The target is the KH type-2 domain of small ribosomal subunit protein uS3 from Protochlamydia amoebophila.

Target sequence: IRAYLLKKPALVGVSAIKIKRMSGKVEVTIVTARPGLVIGKKGAEIDVLKGELSKLTGKEVWVAVEEVK

Starting antibody Fv, each chain numbered sequentially: VH: EVQLVQSGAEVKKPGSSVKVSCKASGYSFSISVFSWVRQAPGQGLEWMGVILPILDVANYAQKFQGRVTITADESTSTAYMELSSLRSEDTAVYYCARGFFLRPFSIYYWGQGTLVTVSS VL: NFMLTQPHSVSESPGKTVTISCTRSSGSIDDNPVQWYQQRPGSAPTTVIYEGSKRASGVPDRFSGSIDSSSNSASLTISGLKTEDEADYYCQSRDSKELEMVFGGGTKLTVL

Modelled complex:
Amino acid sequence: IRAYLLKKPALVGVSAIKIKRMSGKVEVTIVTARPGLVIGKKGAEIDVLKGELSKLTGKEVWVAVEEVK
Amino acid sequence: EVQLVQSGAEVKKPGSSVKVSCKASGYSFSISVFSWVRQAPGQGLEWMGVILPILDVANYAQKFQGRVTITADESTSTAYMELSSLRSEDTAVYYCARGFFLRPFSIYYWGQGTLVTVSS
Amino acid sequence: NFMLTQPHSVSESPGKTVTISCTRSSGSIDDNPVQWYQQRPGSAPTTVIYEGSKRASGVPDRFSGSIDSSSNSASLTISGLKTEDEADYYCQSRDSKELEMVFGGGTKLTVL
């Protein structure tokens, strides 16, 4: 199972998603073993995700990346 | 092992509604997103909408806005699609499709499909 | 909104190589990576290529995906064709503006 998970693109080390809701804002924390792959070159990947989530939720979305140790 | 197992085929009359279920296994439900895609006989694939369960937010293709509702139940690891005001042109195979939160508009796994036939 | 245009059908002999194109009418294909799905007759689709060029688990390395920025198109290349490769192939990309998935019209691959 674990070796199988390592070959999945959406699971480039993502172990959990944490959501914190506040008035008018949503904070999303992506817990990953591979923070560089989640952030992307110059943060491009995370900026795209942030924009999409803001449109979907209608709220200000903050995205943080947390490394699994 | 990743599986998406959908509910069985249905025959419906025009004007009624259908609700198709999709039981998911193999990954945490919270990191997944679920799309619904349909295919009319002899036709291509048509996206209907997506749900991001961890955020409890759904988005629908403009064509289906107002007729489709997509929901998810984390406790049973099941996604649902309900289509109302059925017409004969809604006859199709309906697929649930699994993606992941990080890339919500990509599909990695497909359910087996559910044939919905709308006839009088 | 944009369209993804695929040839309606392609054919080629076993052992040969075929390329299926997918052209995006507007918006950058580089910024909106393409997925490829295979659908054999009577079966559900399966994912073959994701994020432009990555093979899904269990997909043979004779399947490859590529992007051509200058023509704003993606390609699925299948080398060493086998009769089992006969299927419909769909490309798909996102519409980040409308937050939708968009499928190409599909390409029927005949191997003979």

Every structure and binding outcome described here is a computed prediction rather than a measurement.

## Variant 1: heavy-chain 100

Leucine goes in place of heavy-chain Phe100, which rests against target Ala10. The mutation is predicted to be harmless, and the starting design remains the running best. Leucine meets target Leu11 instead, apparently an adequate substitute, while light-chain Ser96 loses its hydrogen bond to target Glu52.

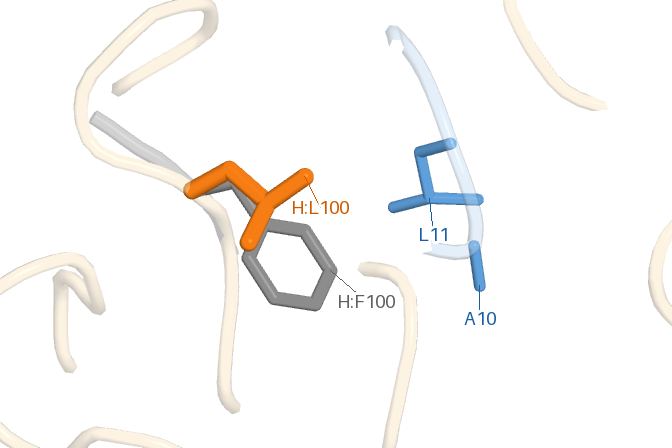
Leucine (orange) in place of heavy-chain Phe100 (gray), with target Ala10 and Leu11 (blue). Dashes in these pictures mark polar contacts in a single prediction; a bond that most other predictions lack is treated as absent in the text.

## Variant 2: heavy-chain 103

This variant has tyrosine in place of heavy-chain Arg103, which forms a salt bridge with target Glu45. It ranks far lower. No reliable binding arrangement emerges, probably because neutral tyrosine cannot pair with the glutamate's charge.

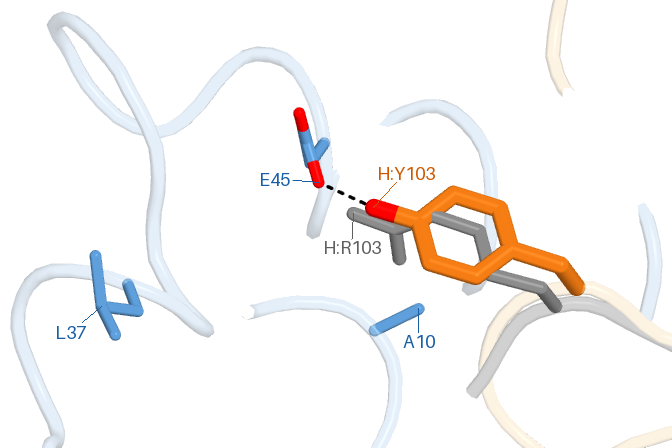
Tyrosine in place of heavy-chain Arg103, with target Ala10, Leu37 and Glu45.

## Variant 3: heavy-chain 105

Leucine stands in place of heavy-chain Phe105, which lies against target Glu52. The mutation is predicted to be very harmful. The antibody's placement becomes uncertain, suggesting that the broad ring supports the interface or its own loop.

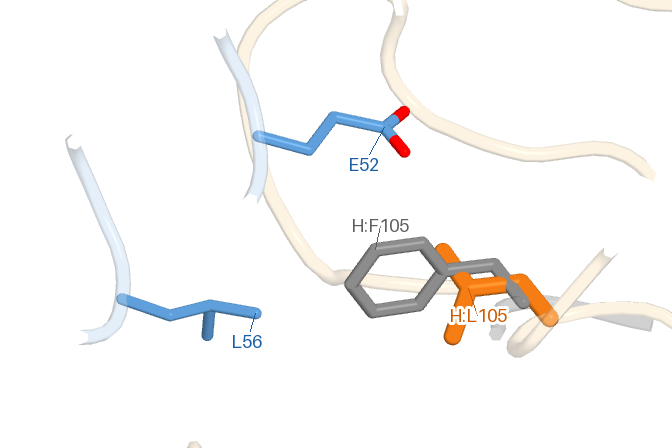
Leucine in place of heavy-chain Phe105, overlaid on the earlier complex with target Glu52 and Leu56.

## Variant 4: heavy-chain 102

Aspartate goes in place of heavy-chain Leu102, which touches target Val38. The variant ranks much lower. It yields no convincing complex, plausibly because burying a charge against nonpolar surface is costly.

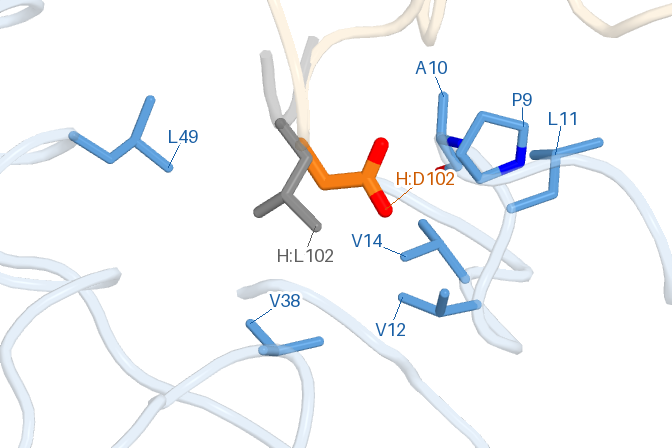
Aspartate in place of heavy-chain Leu102, overlaid on the earlier complex with target Leu11, Val14 and Val38.

## Variant 5: heavy-chain 31

Here asparagine is in place of heavy-chain Ile31, which contacts target Ile17. The variant ranks higher and becomes the running best. Asparagine keeps that contact, while heavy-chain Leu55 reaches target Leu53 and heavy-chain Leu102 reaches target Ile30. The benefit may come from neighbouring loops settling more closely.

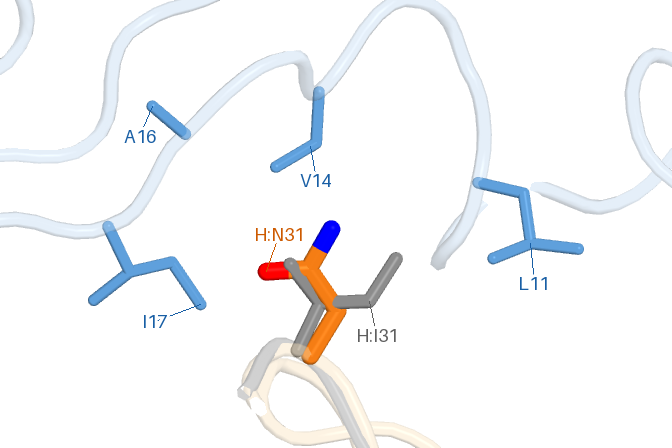
Asparagine in place of heavy-chain Ile31, with target Ala16 and Ile17.

## Variant 6: light-chain 54

Asparagine goes in place of light-chain Lys54, which has no consistent target contact. The ranking hardly moves, so lysine stays. Asparagine likewise finds no partner, and the contact lost between heavy-chain Leu55 and target Leu53 seems dispensable.

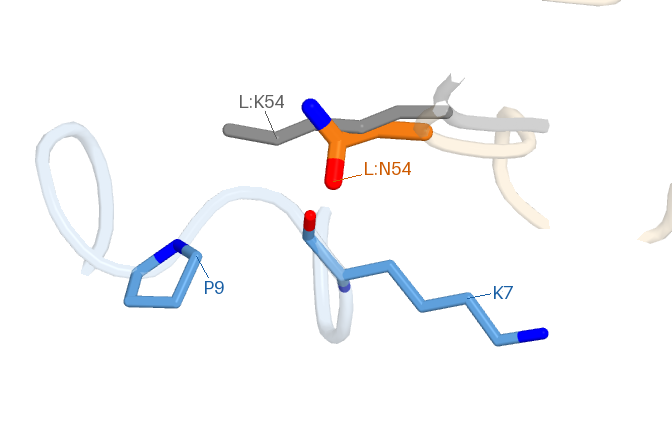
Asparagine in place of light-chain Lys54, with target Lys7 and Pro9.

## Variant 7: heavy-chain 101

This variant carries glutamine in place of heavy-chain Phe101, which nestles among target Ile17, Val28 and Leu53. Severe harm is predicted. No dependable complex remains, and a polar amide is probably a poor substitute for a ring in this hydrophobic patch.

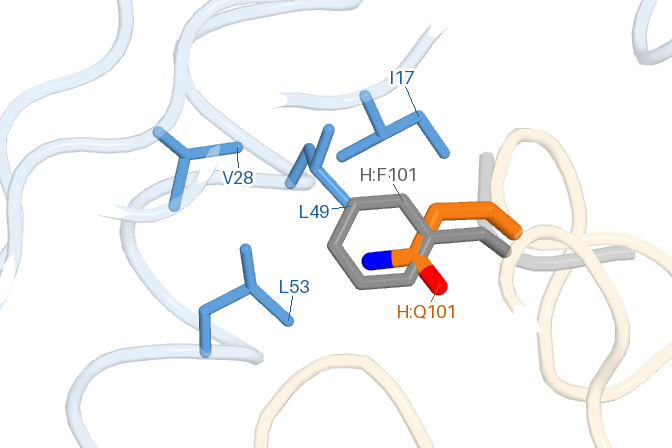
Glutamine in place of heavy-chain Phe101, overlaid on the earlier complex with target Ile17, Val28 and Leu53.

## Variant 8: light-chain 33

Tyrosine stands in place of light-chain Pro33, which makes no lasting target contact. Predicted to be helpful, the mutation joins the running best. Tyrosine and light-chain Asn32 both form hydrogen bonds to target Glu45, which likely explains the gain. Heavy-chain Arg103 also meets target Leu11, while heavy-chain Leu55 leaves target Leu53.

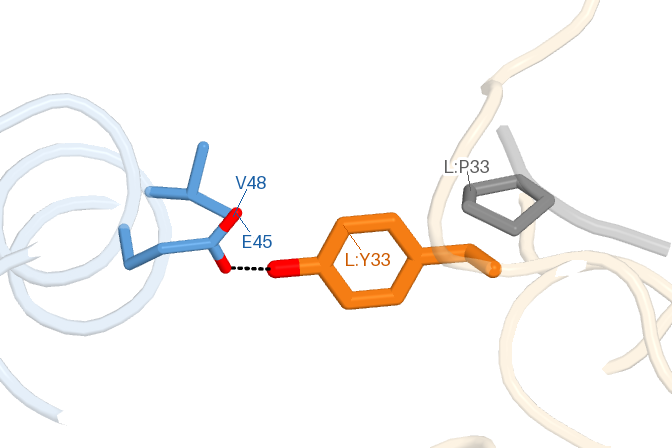
Tyrosine in place of light-chain Pro33, with target Glu45 and Val48.

## Variant 9: heavy-chain 103

Glycine goes in place of heavy-chain Arg103, which now touches target Leu11 besides pairing with Glu45. The variant ranks far lower. As with tyrosine here, the antibody cannot be placed reliably, and the missing positive charge is the likely common cause.

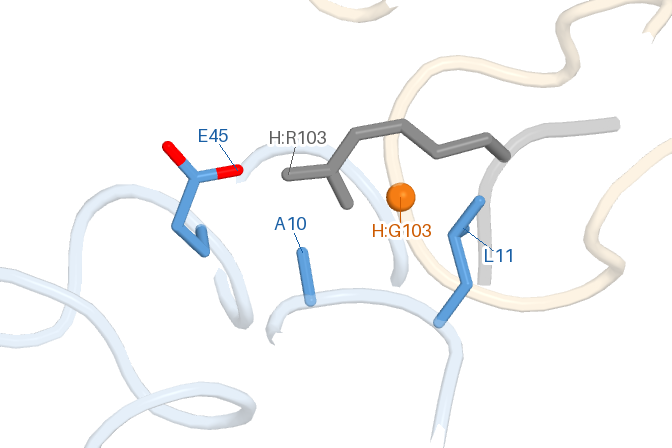
Glycine in place of heavy-chain Arg103, overlaid on the earlier complex with target Leu11 and Glu45.

## Variant 10: heavy-chain 55

Threonine is in place of heavy-chain Leu55, which touches target Ile19 and makes a backbone hydrogen bond to target Arg21. The mutation is predicted to be strongly harmful. The binding geometry is unresolved, perhaps because shorter, more polar threonine covers the isoleucine poorly.

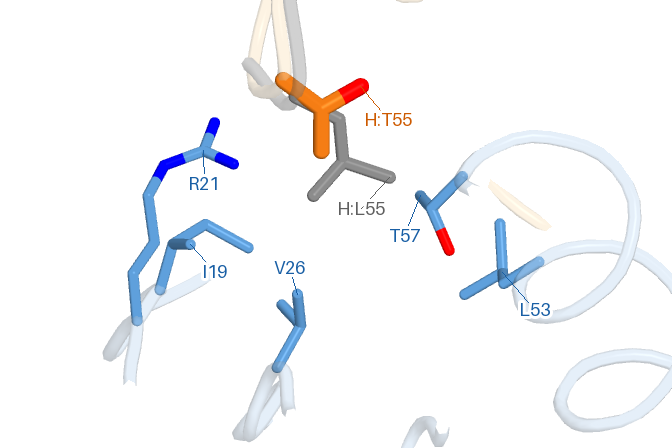
Threonine in place of heavy-chain Leu55, overlaid on the earlier complex with target Ile19 and Arg21.

## Variant 11: heavy-chain 26

Glutamate goes in place of heavy-chain Gly26, which lacks a regular target partner. The mutation is predicted to be harmless but is not kept. Glutamate also finds no partner, which may explain the tolerance, although heavy-chain Asn31 loses contact with target Ile17.

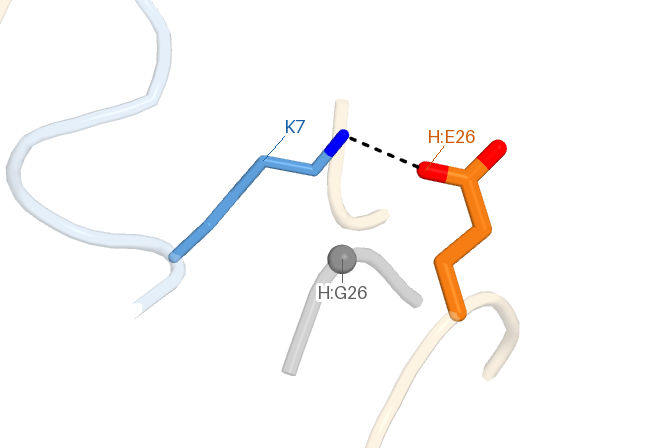
Glutamate in place of heavy-chain Gly26, with target Lys7.

## Variant 12: light-chain 32

This variant has proline in place of light-chain Asn32, which hydrogen-bonds to target Glu45. It ranks about level, and asparagine stays. Proline loses the bond, which is probably expendable while heavy-chain Arg103 and light-chain Tyr33 engage the same glutamate.

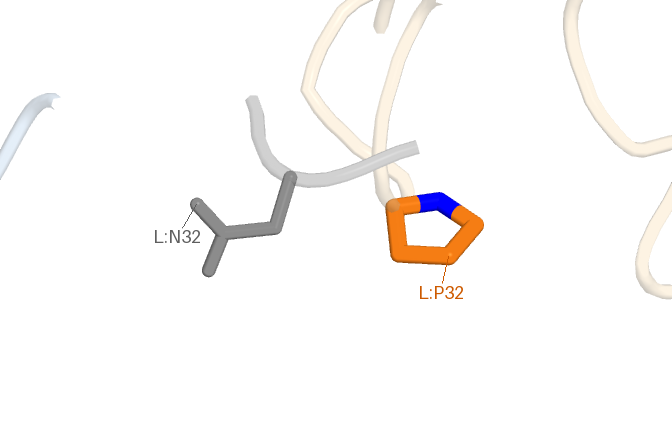
Proline in place of light-chain Asn32, with the earlier antibody overlaid on the variant.

## Variant 13: heavy-chain 104

Isoleucine stands in place of heavy-chain Pro104, which only grazes target Leu49 and Glu52. Ranking higher, this variant becomes the running best. Isoleucine brushes those residues plus target Leu53 and Leu56, and light-chain Tyr33 now presses against target Glu45. Wider nonpolar coverage or altered loop shape may help, but such light contacts leave the cause unclear.

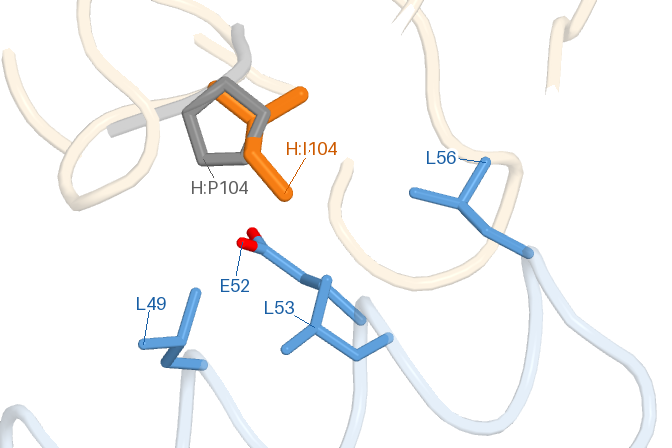
Isoleucine in place of heavy-chain Pro104, with target Leu49, Glu52, Leu53 and Leu56.

## Variant 14: heavy-chain 55

Phenylalanine goes in place of heavy-chain Leu55, which still contacts target Ile19 and Arg21. The mutation is predicted to be harmful. The ring touches target Ile19, Val26, Leu53 and Thr57, but the backbone hydrogen bond to Arg21 disappears. Together with threonine's result, this suggests that leucine's size and shape allow both packing and backbone bonding.

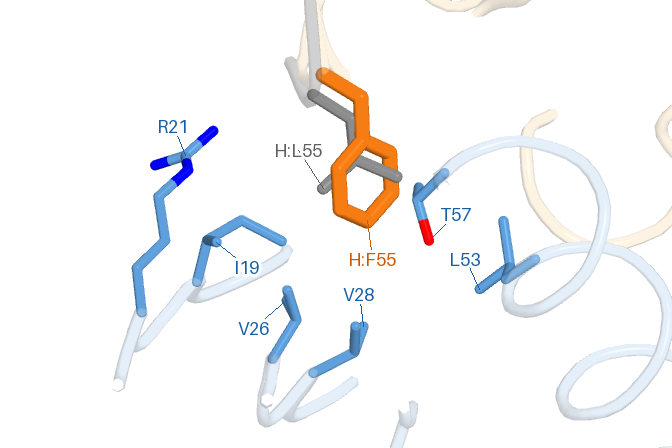
Phenylalanine in place of heavy-chain Leu55, with target Ile19, Arg21, Val26, Leu53 and Thr57.

## Variant 15: heavy-chain 102

Alanine is in place of heavy-chain Leu102, which now sits against target Val14, Ile30 and Val38. The ranking is essentially unchanged, so leucine stays. Alanine only skims target Leu11, Val38 and Leu49, but heavy-chain Arg103 gains a possibly compensating hydrogen bond to the backbone of target Leu37. Aspartate's penalty here therefore seems to reflect charge more than lost bulk.

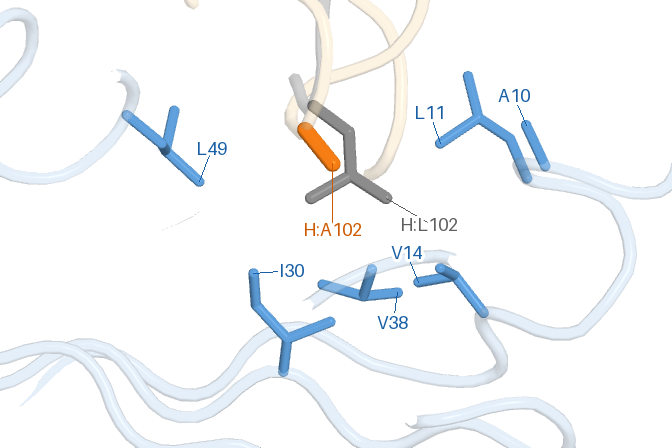
Alanine in place of heavy-chain Leu102, with target Val14, Ile30 and Val38.

## The resulting design

The best design is variant 13, combining heavy-chain Asn31 and Ile104 with light-chain Tyr33. It ranks far higher than the start, and its interface is predicted with moderate confidence.

Final sequence: VH: EVQLVQSGAEVKKPGSSVKVSCKASGYSFSNSVFSWVRQAPGQGLEWMGVILPILDVANYAQKFQGRVTITADESTSTAYMELSSLRSEDTAVYYCARGFFLRIFSIYYWGQGTLVTVSS VL: NFMLTQPHSVSESPGKTVTISCTRSSGSIDDNYVQWYQQRPGSAPTTVIYEGSKRASGVPDRFSGSIDSSSNSASLTISGLKTEDEADYYCQSRDSKELEMVFGGGTKLTVL

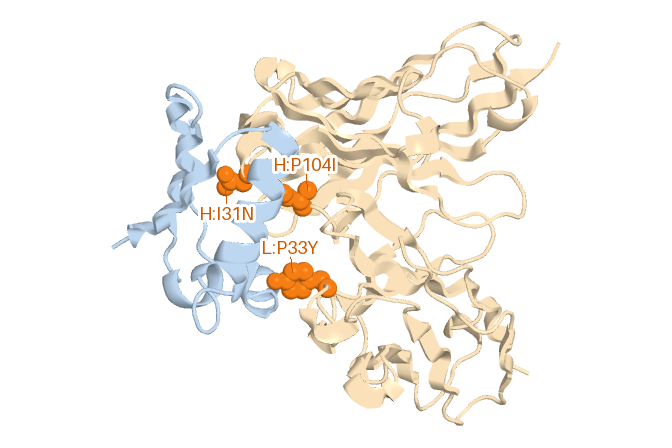
The final complex, with the target pale blue, the antibody pale orange and mutated side chains as orange spheres.

The predictions favor a hydrophobic core supported by charge pairing. On the heavy chain, that means aromatic Phe101 against target Ile17, Val28 and Leu53, aromatic Phe105 against target Glu52, and medium-sized Leu55 beside target Ile19, with its backbone bond to target Arg21 intact. Target Glu45 is best served by positively charged heavy-chain Arg103 together with hydrogen-bonding light-chain Tyr33. Heavy-chain Asn31 and Ile104 are also favored, for less certain reasons, while heavy-chain positions 100 and 102 tolerate smaller nonpolar side chains.

Within the heavy chain, the predictions argue against a polar residue at 101, a negative charge at 102, losing the positive charge at 103 or the ring at 105, and exchanging Leu55 for either a small polar or a bulky aromatic side chain.